# Designing a minibinder against a PTS sugar transporter

The target is a PTS sugar transporter from Actinomycetaceae.

Target sequence: MKVTIAEKLVEGLGGAQNIEDLESCIVRIRAIVSEPALVSEAIIRETSPIGVVSSGRYVQIIVGPSSDGLVAEMNEAIKATAIC

Starting binder sequence: SPPPDISPEDFIKAFLAFYKKNAKDGKSKEEIAKIFEEVLMAKAKNDREKEEIKTHMKALYAKIKAMNQ

Backbone model:
């Protein structure tokens, strides 16, 4: 079973439990994480984003106009993890 | 402080990636930029996002015009 782009992004942000907030904004995904040390830019970059910008607990991933769909998929992946 | 809005450089990069994926049949950067704007405006969640798109698109159109000089 292949890992989706959305699942990879959740993993790169340190997993579902590390993500406090997610929103889409125009061409980017804006995330707030609990523990910045758990964020792996290497894993995020495996999804080939236009850019990744980290500052403290804030992570911004530039993905293009599909950012809203990706956030929706990431939220679904987060929900699936919480059930388990 | 809160994270800044999308930098003009990052917005231009997002457009250029969109252009590479959608440039066919000899469409110009201007023509693809209009499509890009339409897609973003259709997805905008509120008037603040629409205004942000307008601001970035104004700068993008100026940049495209300068490239054609």
């Amino acid at each position: 079973m292949k890992v989706t782009i959305a699942e990879k992004l959740v993993e790169g942000l340190g997993g579902a439990q590390n993500i406090e907030d997610l929103e889409s904004c125009i061409v980017r995904i804006r995330a707030i994480v609990s523990e910045p040390a758990l964020v792996s830019e290497a894993i995020i970059r495996e999804t080939s984003p236009i850019g990744v910008v980290s500052s403290g607990r804030y992570v911004q991933i530039i993905v293009g106009p599909s950012s809203d769909g990706l956030v929706a998929e990431m939220n679904e992946a987060i929900k699936a993890t919480a059930i388990c | 402080s809160p994270p800044p809005d999308i930098s003009p450089e990052d917005f231009i990069k997002a457009f250029l990636a969109f252009y590479k994926k959608n440039a066919k049949d000899g469409k110009s950067k201007e023509e693809i930029a209009k499509i890009f704007e339409e897609v973003l405006m259709a997805k905008a969640k509120n008037d603040r996002e629409k205004e942000e798109i307008k601001t970035h698109m104004k700068a993008l159109y100026a940049k495209i015009k300068a490239m054609n000089q």

Every structure and outcome described here is a computational prediction, not a measurement.

## Round 1

Problem: What happens when the binder has glutamine in place of Lys43 and glycine in place of Lys45?

Solution: Predicted affinity falls sharply, and the starting design stays. Lys43 hydrogen-bonds to the backbone of target Pro65 and forms a salt bridge with target Asp68, while Lys45 hydrogen-bonds to the backbone of target Ser24. The variant cannot be placed reliably on the target. Losing these polar links is a likely cause, though either mutation could be responsible.

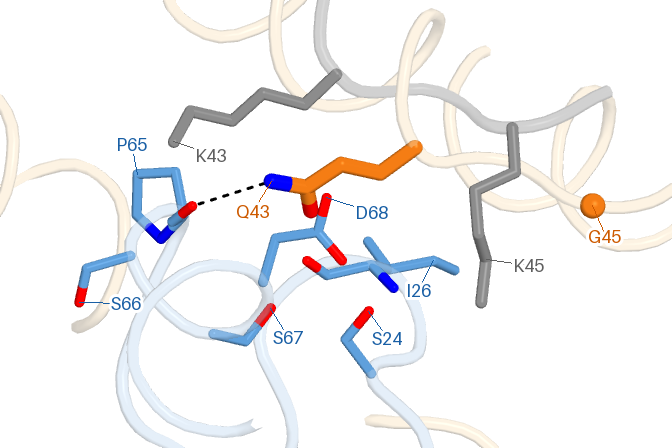
Glutamine in place of Lys43 and glycine in place of Lys45, with old side chains gray, new ones orange, and target residues, including Ser24, Pro65 and Asp68, blue. Dashes in these pictures mark polar contacts in a single prediction; the description keeps to bonds found in a majority of the models.

## Round 2

Problem: How does the binder fare with glycine in place of Pro3, in its opening loop?

Solution: The calculation favors it, making this the best design so far. Proline rests against target Tyr58, whereas glycine only grazes target Arg30 and Tyr58. Elsewhere, binder Glu49 gains contact with target Ile26. Removing the rigid proline ring may let the binder settle differently.

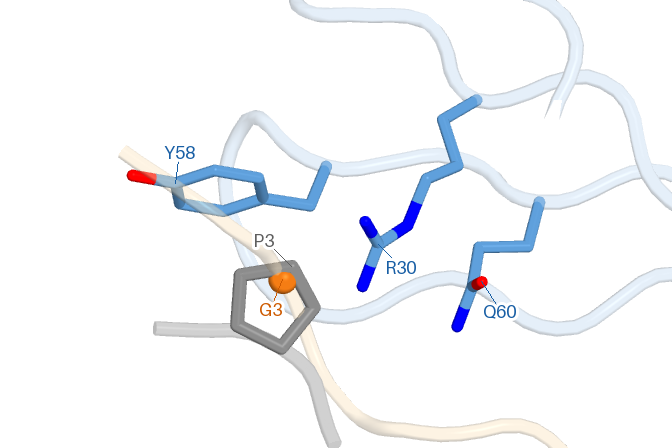
Glycine in place of Pro3, beside target Arg30, Tyr58 and Gln60.

## Round 3

Problem: What follows from alanine in place of Lys13 and arginine in place of Glu30, in the binder's first and second helices?

Solution: Predicted affinity is about the same, and neither mutation is kept. Lys13 lies against target Ile50, which alanine scarcely reaches, so that contact appears dispensable. Position 30 makes no lasting contact with the target, whichever charge it carries.

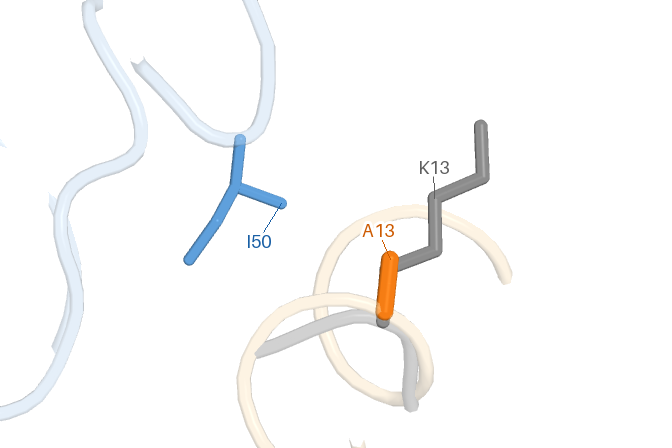
Alanine in place of Lys13, near target Ile50.

## Round 4

Problem: Back in the binder's opening loop, what does aspartate in place of Gly3 do?

Solution: It scores level with the best design so far, so glycine stays. Aspartate forms a salt bridge with target Arg30, hydrogen-bonds to target Gln60 and leans on target Tyr58, while binder Val39 loses contact with target Pro65. The new polar bonds may only repay the cost of shedding water and ordering a loop.

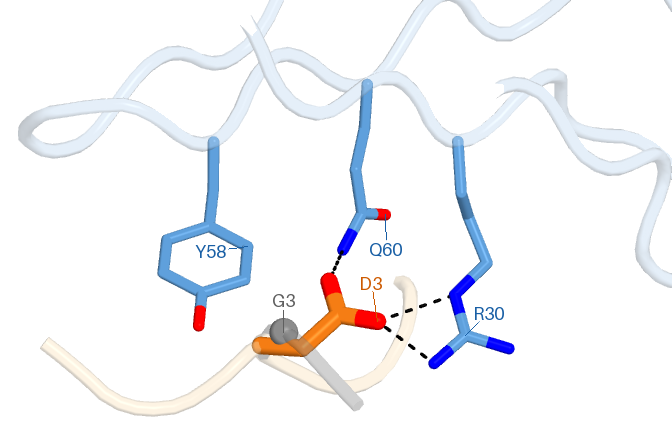
Aspartate in place of Gly3, with target Arg30, Tyr58 and Gln60.

## Round 5

Problem: What should we expect from tyrosine in place of Ala14, in the binder's first helix?

Solution: The result is a large predicted loss, and alanine is retained. Its methyl group sits against target Val27, and with tyrosine no dependable bound arrangement emerges. The space probably cannot hold an aromatic ring.

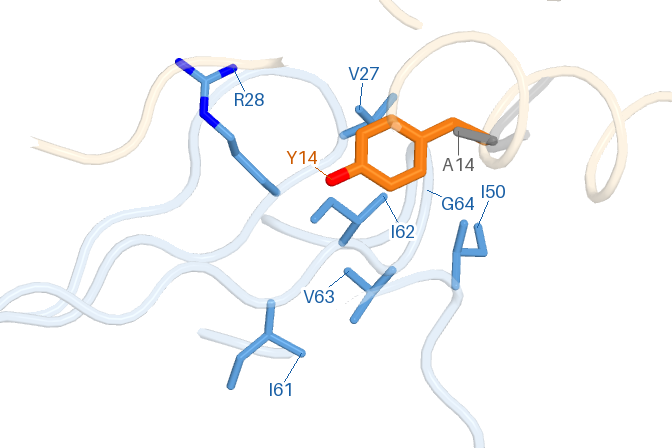
Tyrosine in place of Ala14, overlaid on the earlier design's pose, among target residues including Val27, Ile50 and Ile62.

## Round 6

Problem: One turn along the same helix, how does arginine in place of Phe18 compare?

Solution: It is strongly disfavored by the calculation and is dropped. Phe18 meets target Pro65, a common pairing of an aromatic face with a proline ring. The arginine variant has no trustworthy placement, plausibly because a flexible, charged side chain suits this nonpolar contact poorly.

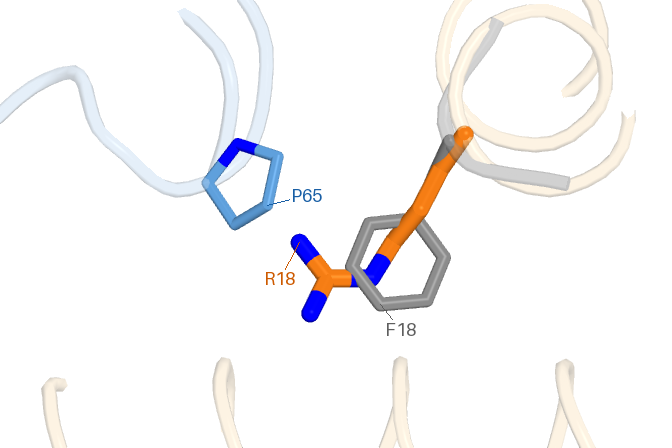
Arginine in place of Phe18, next to target Pro65.

## Round 7

Problem: Suppose the binder takes aspartate in place of both Pro4 and Glu52. What changes?

Solution: Predicted affinity falls, and both mutations are set aside. The backbone of Pro4 hydrogen-bonds to target Gln60, whereas Asp4 merely brushes target Arg28. In the third helix, Glu52 lies against target Ile26 and forms a salt bridge with target Arg28; the shorter Asp52 loses the bridge and hardly reaches Ile26. Either change could account for the decline.

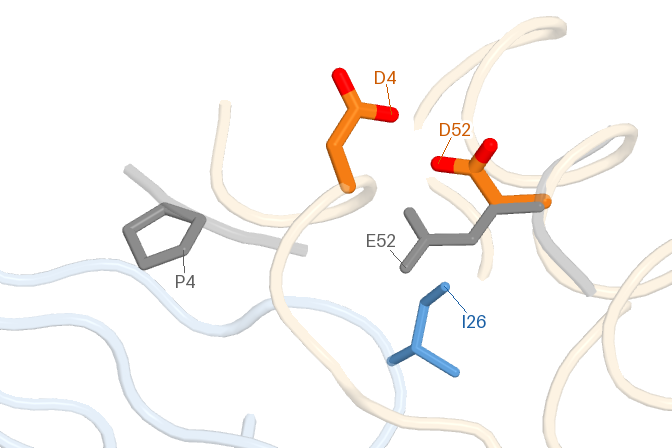
Aspartate in place of Pro4 and Glu52, with the old binder overlaid on the new pose and target Ile26 drawn.

## Round 8

Problem: What comes of valine in place of Phe36 and aspartate in place of Arg48, in the binder's second and third helices?

Solution: The pair scores far below the best design so far and is discarded. Phe36 spans target Val27 and Pro65, while Arg48 sits near the like-charged target Arg30. Aspartate might be expected to ease that repulsion, yet the variant has no reliable bound position. Suspicion falls on the lost aromatic ring, although the two effects cannot be separated.

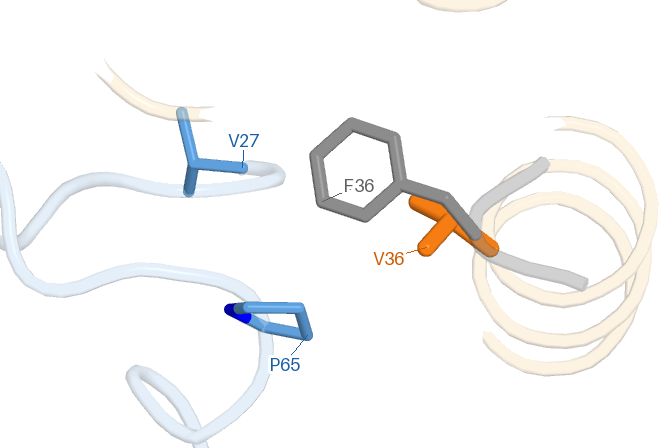
Valine in place of Phe36, overlaid on the earlier design's pose beside target Val27 and Pro65.

## Round 9

Problem: What is the effect of leucine in place of Lys43, in the binder's second helix?

Solution: It is computed to be highly unfavorable, so lysine remains. Lys43 hydrogen-bonds to the backbone of target Pro65, and both touches and pairs its charge with target Asp68. Leucine can offer neither polar bond, and the modelled complex becomes uncertain. The charged tip of lysine seems to matter.

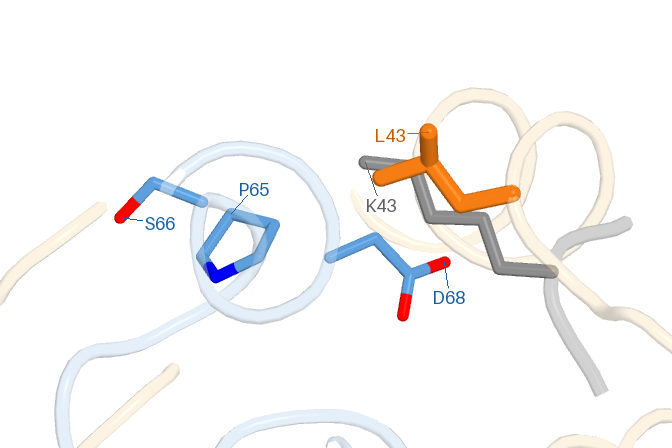
Leucine in place of Lys43, with target Pro65, Ser66 and Asp68.

## Round 10

Problem: How does the binder respond to arginine in place of Lys13?

Solution: The calculation has no real preference, and Lys13 stays. Both side chains are long and positive, and both lie against target Ile50, so they probably do the same job.

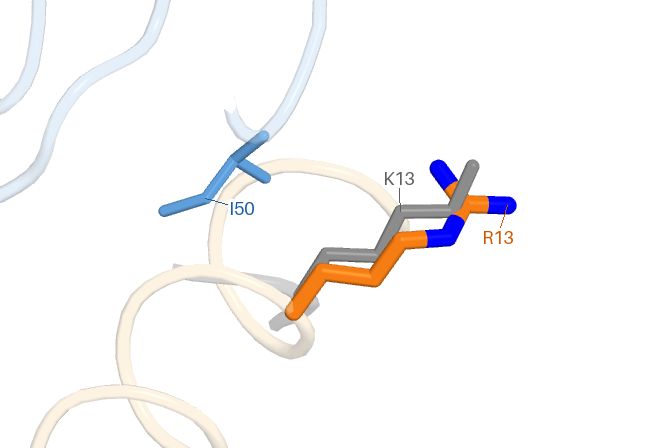
Arginine in place of Lys13, beside target Ile50.

## Round 11

Problem: And what of histidine in place of Asp10, in the binder's first helix?

Solution: This brings a predicted gain and is carried forward. Both residues contact target Ile62, and binder Val39 loses its contact with target Pro65, so the contacts alone do not explain the gain. A largely neutral ring may suit the nonpolar isoleucine better than a carboxylate does.

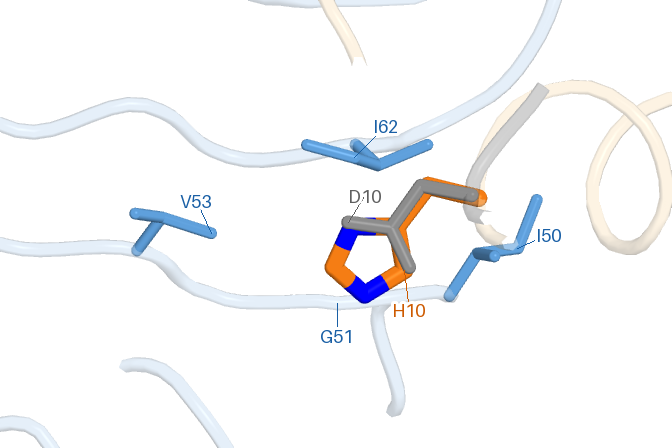
Histidine in place of Asp10, near target Ile50, Gly51, Val53 and Ile62.

## Round 12

Problem: Where does alanine in place of Lys43 leave the binder?

Solution: Predicted affinity drops steeply, and the mutation is rejected. Alanine cannot supply the hydrogen bond to target Pro65 or the salt bridge with target Asp68, and no convincing complex is found. Small and large nonpolar replacements fare alike, which points to lysine's polar bonds more than its bulk.

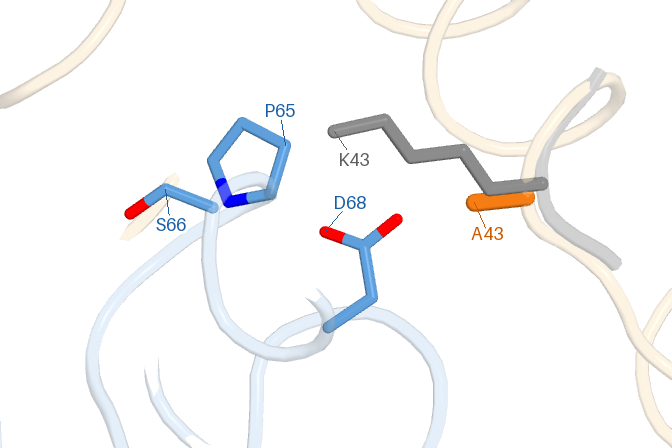
Alanine in place of Lys43, overlaid on the earlier design's pose by target Pro65, Ser66 and Asp68.

## Round 13

Problem: What if the binder carries glycine in place of Ser1 and histidine in place of Ala17?

Solution: The pair is computed to be roughly neutral and is not adopted. Ser1 only skims target Glu23 and Arg30, and glycine makes no persistent contact. His17 meets target Ile50 as alanine does, suggesting room at this first-helix position. Binder Pro4 also gains contact with target Tyr58, without evident net benefit.

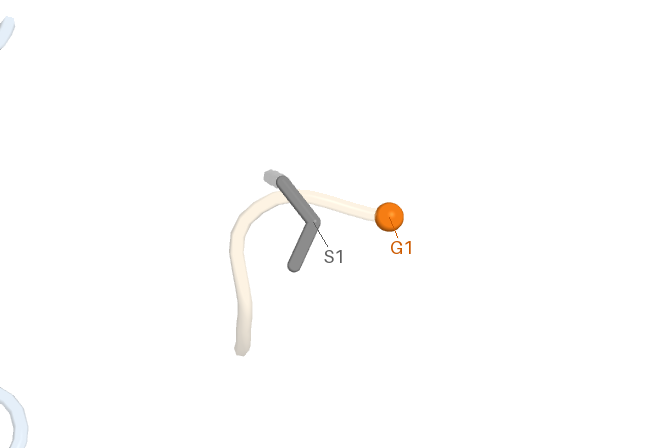
Glycine in place of Ser1, with no target residue near enough to draw.

## Round 14

Problem: How does glutamine in place of Ala14 affect the binder?

Solution: It scores far below the best design so far, which keeps its alanine. Ala14 fits against target Val27, while the glutamine variant cannot be positioned with confidence. A flexible side chain fares as poorly as tyrosine's ring, supporting the inference that space here is tight.

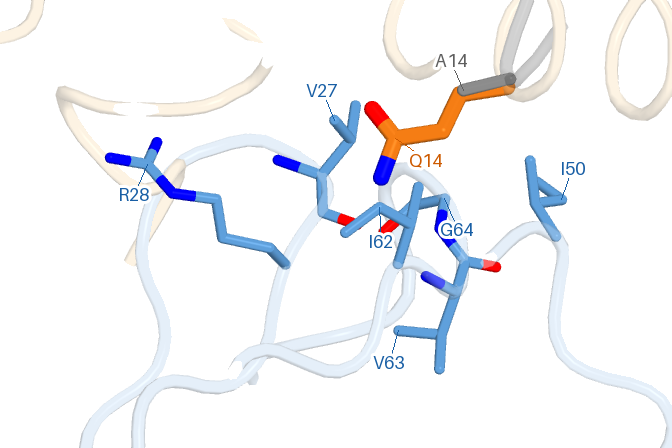
Glutamine in place of Ala14, overlaid on the earlier design's pose, with target residues including Val27, Ile50 and Ile62.

## Round 15

Problem: What does the calculation make of tyrosine in place of the binder's Phe36?

Solution: Predicted affinity holds about steady, and phenylalanine stays. Either ring covers target Val27 and Pro65, so the added hydroxyl appears to be tolerated. Binder Lys45 gains a salt bridge with target Glu23, with no clear overall advantage.

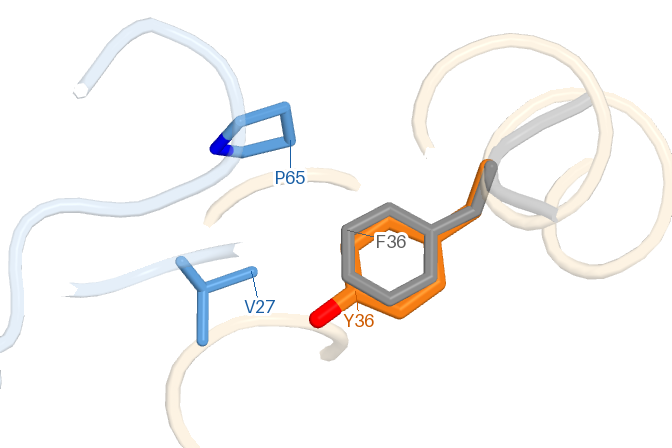
Tyrosine in place of Phe36, with target Val27 and Pro65.

## Round 16

Problem: What results when the binder has glutamate in place of Pro4 and serine in place of Pro8?

Solution: Predicted affinity rises, and both mutations join the best design so far. The backbone at position 4 hydrogen-bonds to target Arg28 before and after, and position 8, in the first helix, has no stable target contact either way. The contacts leave the gain unexplained, and neither mutation can be credited alone.

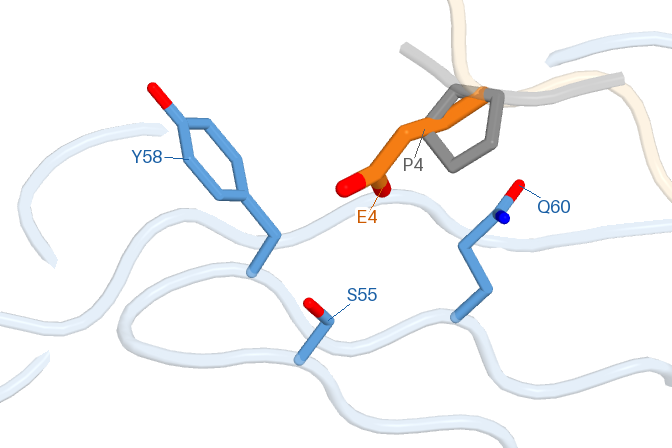
Glutamate in place of Pro4, near target Ser55, Tyr58 and Gln60.

## Round 17

Problem: How does threonine in place of Ser28 play out, in the loop between the binder's first two helices?

Solution: The two designs score about alike, so serine is kept. Neither residue holds a contact with the target, which probably explains why an extra methyl group makes so little difference.

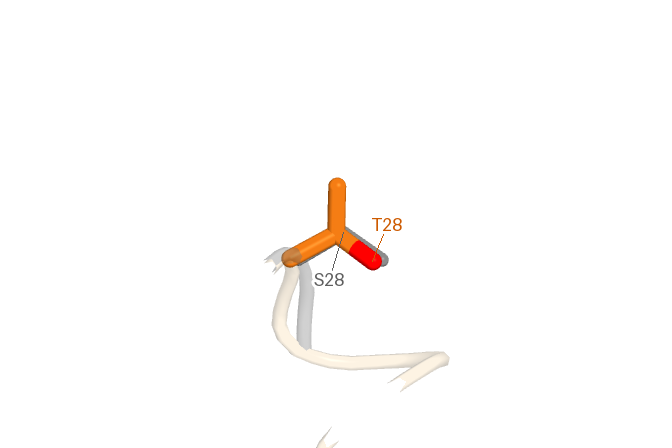
Threonine in place of Ser28, with no target residue close enough to show.

## Round 18

Problem: In the binder's third helix, what happens with isoleucine in place of Glu49?

Solution: The predicted loss is large, and glutamate stays. Glu49 lies against target Cys25 and Ile26, despite the nearby negative charge of target Glu23. Isoleucine removes that repulsion but keeps only the Ile26 contact. Three other links disappear: binder Phe11 with target Val27, binder Lys45 with the backbone of target Ser24, and the salt bridge from binder Glu52 to target Arg28. Binder Asp5 gains a backbone hydrogen bond to that arginine, apparently too little to offset a wider shift of the interface.

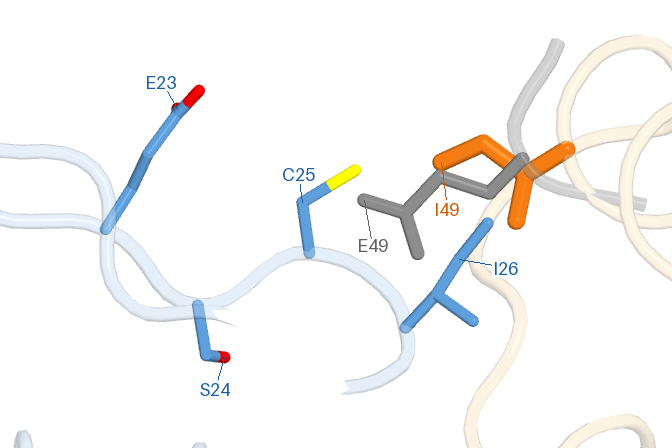
Isoleucine in place of Glu49, alongside target Glu23, Ser24, Cys25 and Ile26.

## Round 19

Problem: What does methionine in place of Lys13 mean for the binder?

Solution: Predicted affinity is essentially unchanged, and lysine is retained. Methionine settles against target Ile50, which Lys13 only brushes in this design. As with alanine and arginine, the extent of this contact seems to count for little.

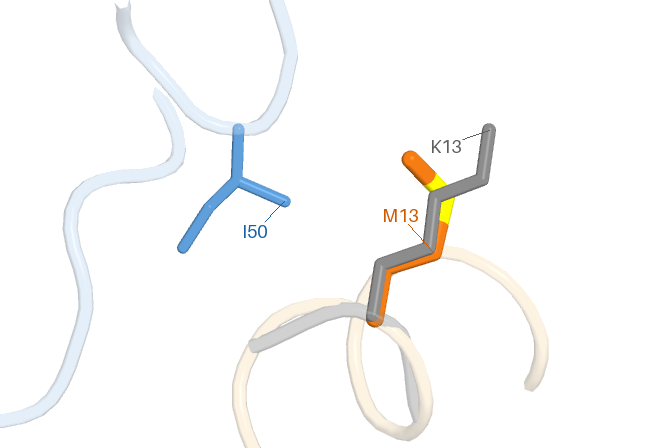
Methionine in place of Lys13, next to target Ile50.

## What the target wants from a binder

The best design overall comes from round 16 and scores far above the start, with a confidently predicted interface. It carries glycine in place of Pro3, glutamate in place of Pro4, serine in place of Pro8 and histidine in place of Asp10.

Final binder sequence: SPGEDISSEHFIKAFLAFYKKNAKDGKSKEEIAKIFEEVLMAKAKNDREKEEIKTHMKALYAKIKAMNQ

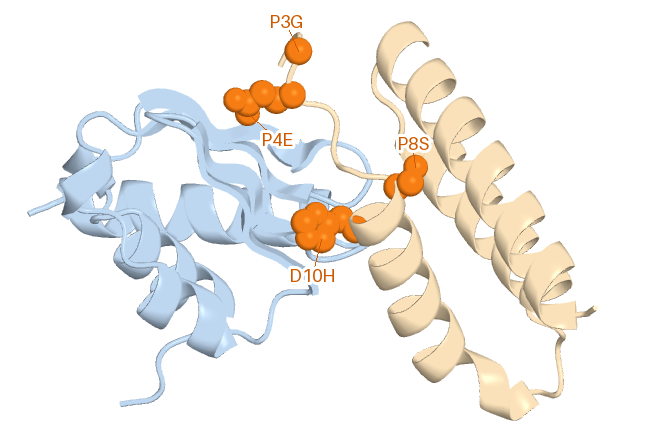
The whole final complex, with the target pale blue, the binder pale orange and the side chains that differ from the start as orange spheres.

The predictions favor a binder that covers the target's nonpolar Ile26, Val27 and Pro65, here using Phe11, Ala14, Phe18, Phe36, Leu40 and Ile53. They prefer a small side chain at binder position 14 and phenylalanine over arginine at 18, and they accept either phenylalanine or tyrosine at 36. Beside target Ile62, histidine is favored over aspartate at binder position 10.

Around this core, the calculation favors keeping binder Lys43, which reaches target Asp68 and the Pro65 backbone, and binder Glu49, which lies against target Cys25 and Ile26. Binder Lys45, linked to target Glu23 and Ser24, and binder Glu52, paired with target Arg28, also look worth keeping, though each is changed only alongside another mutation. Fewer prolines near the binder's N-terminus are favored, while positions 13 and 28 are indifferent to the replacements tried.

The predictions argue against bulk at binder position 14, arginine at 18, nonpolar residues at 43 and isoleucine at 49. They also show that an added salt bridge or a removed repulsion need not raise computed affinity, so each mutation is best judged by what happens across the whole interface.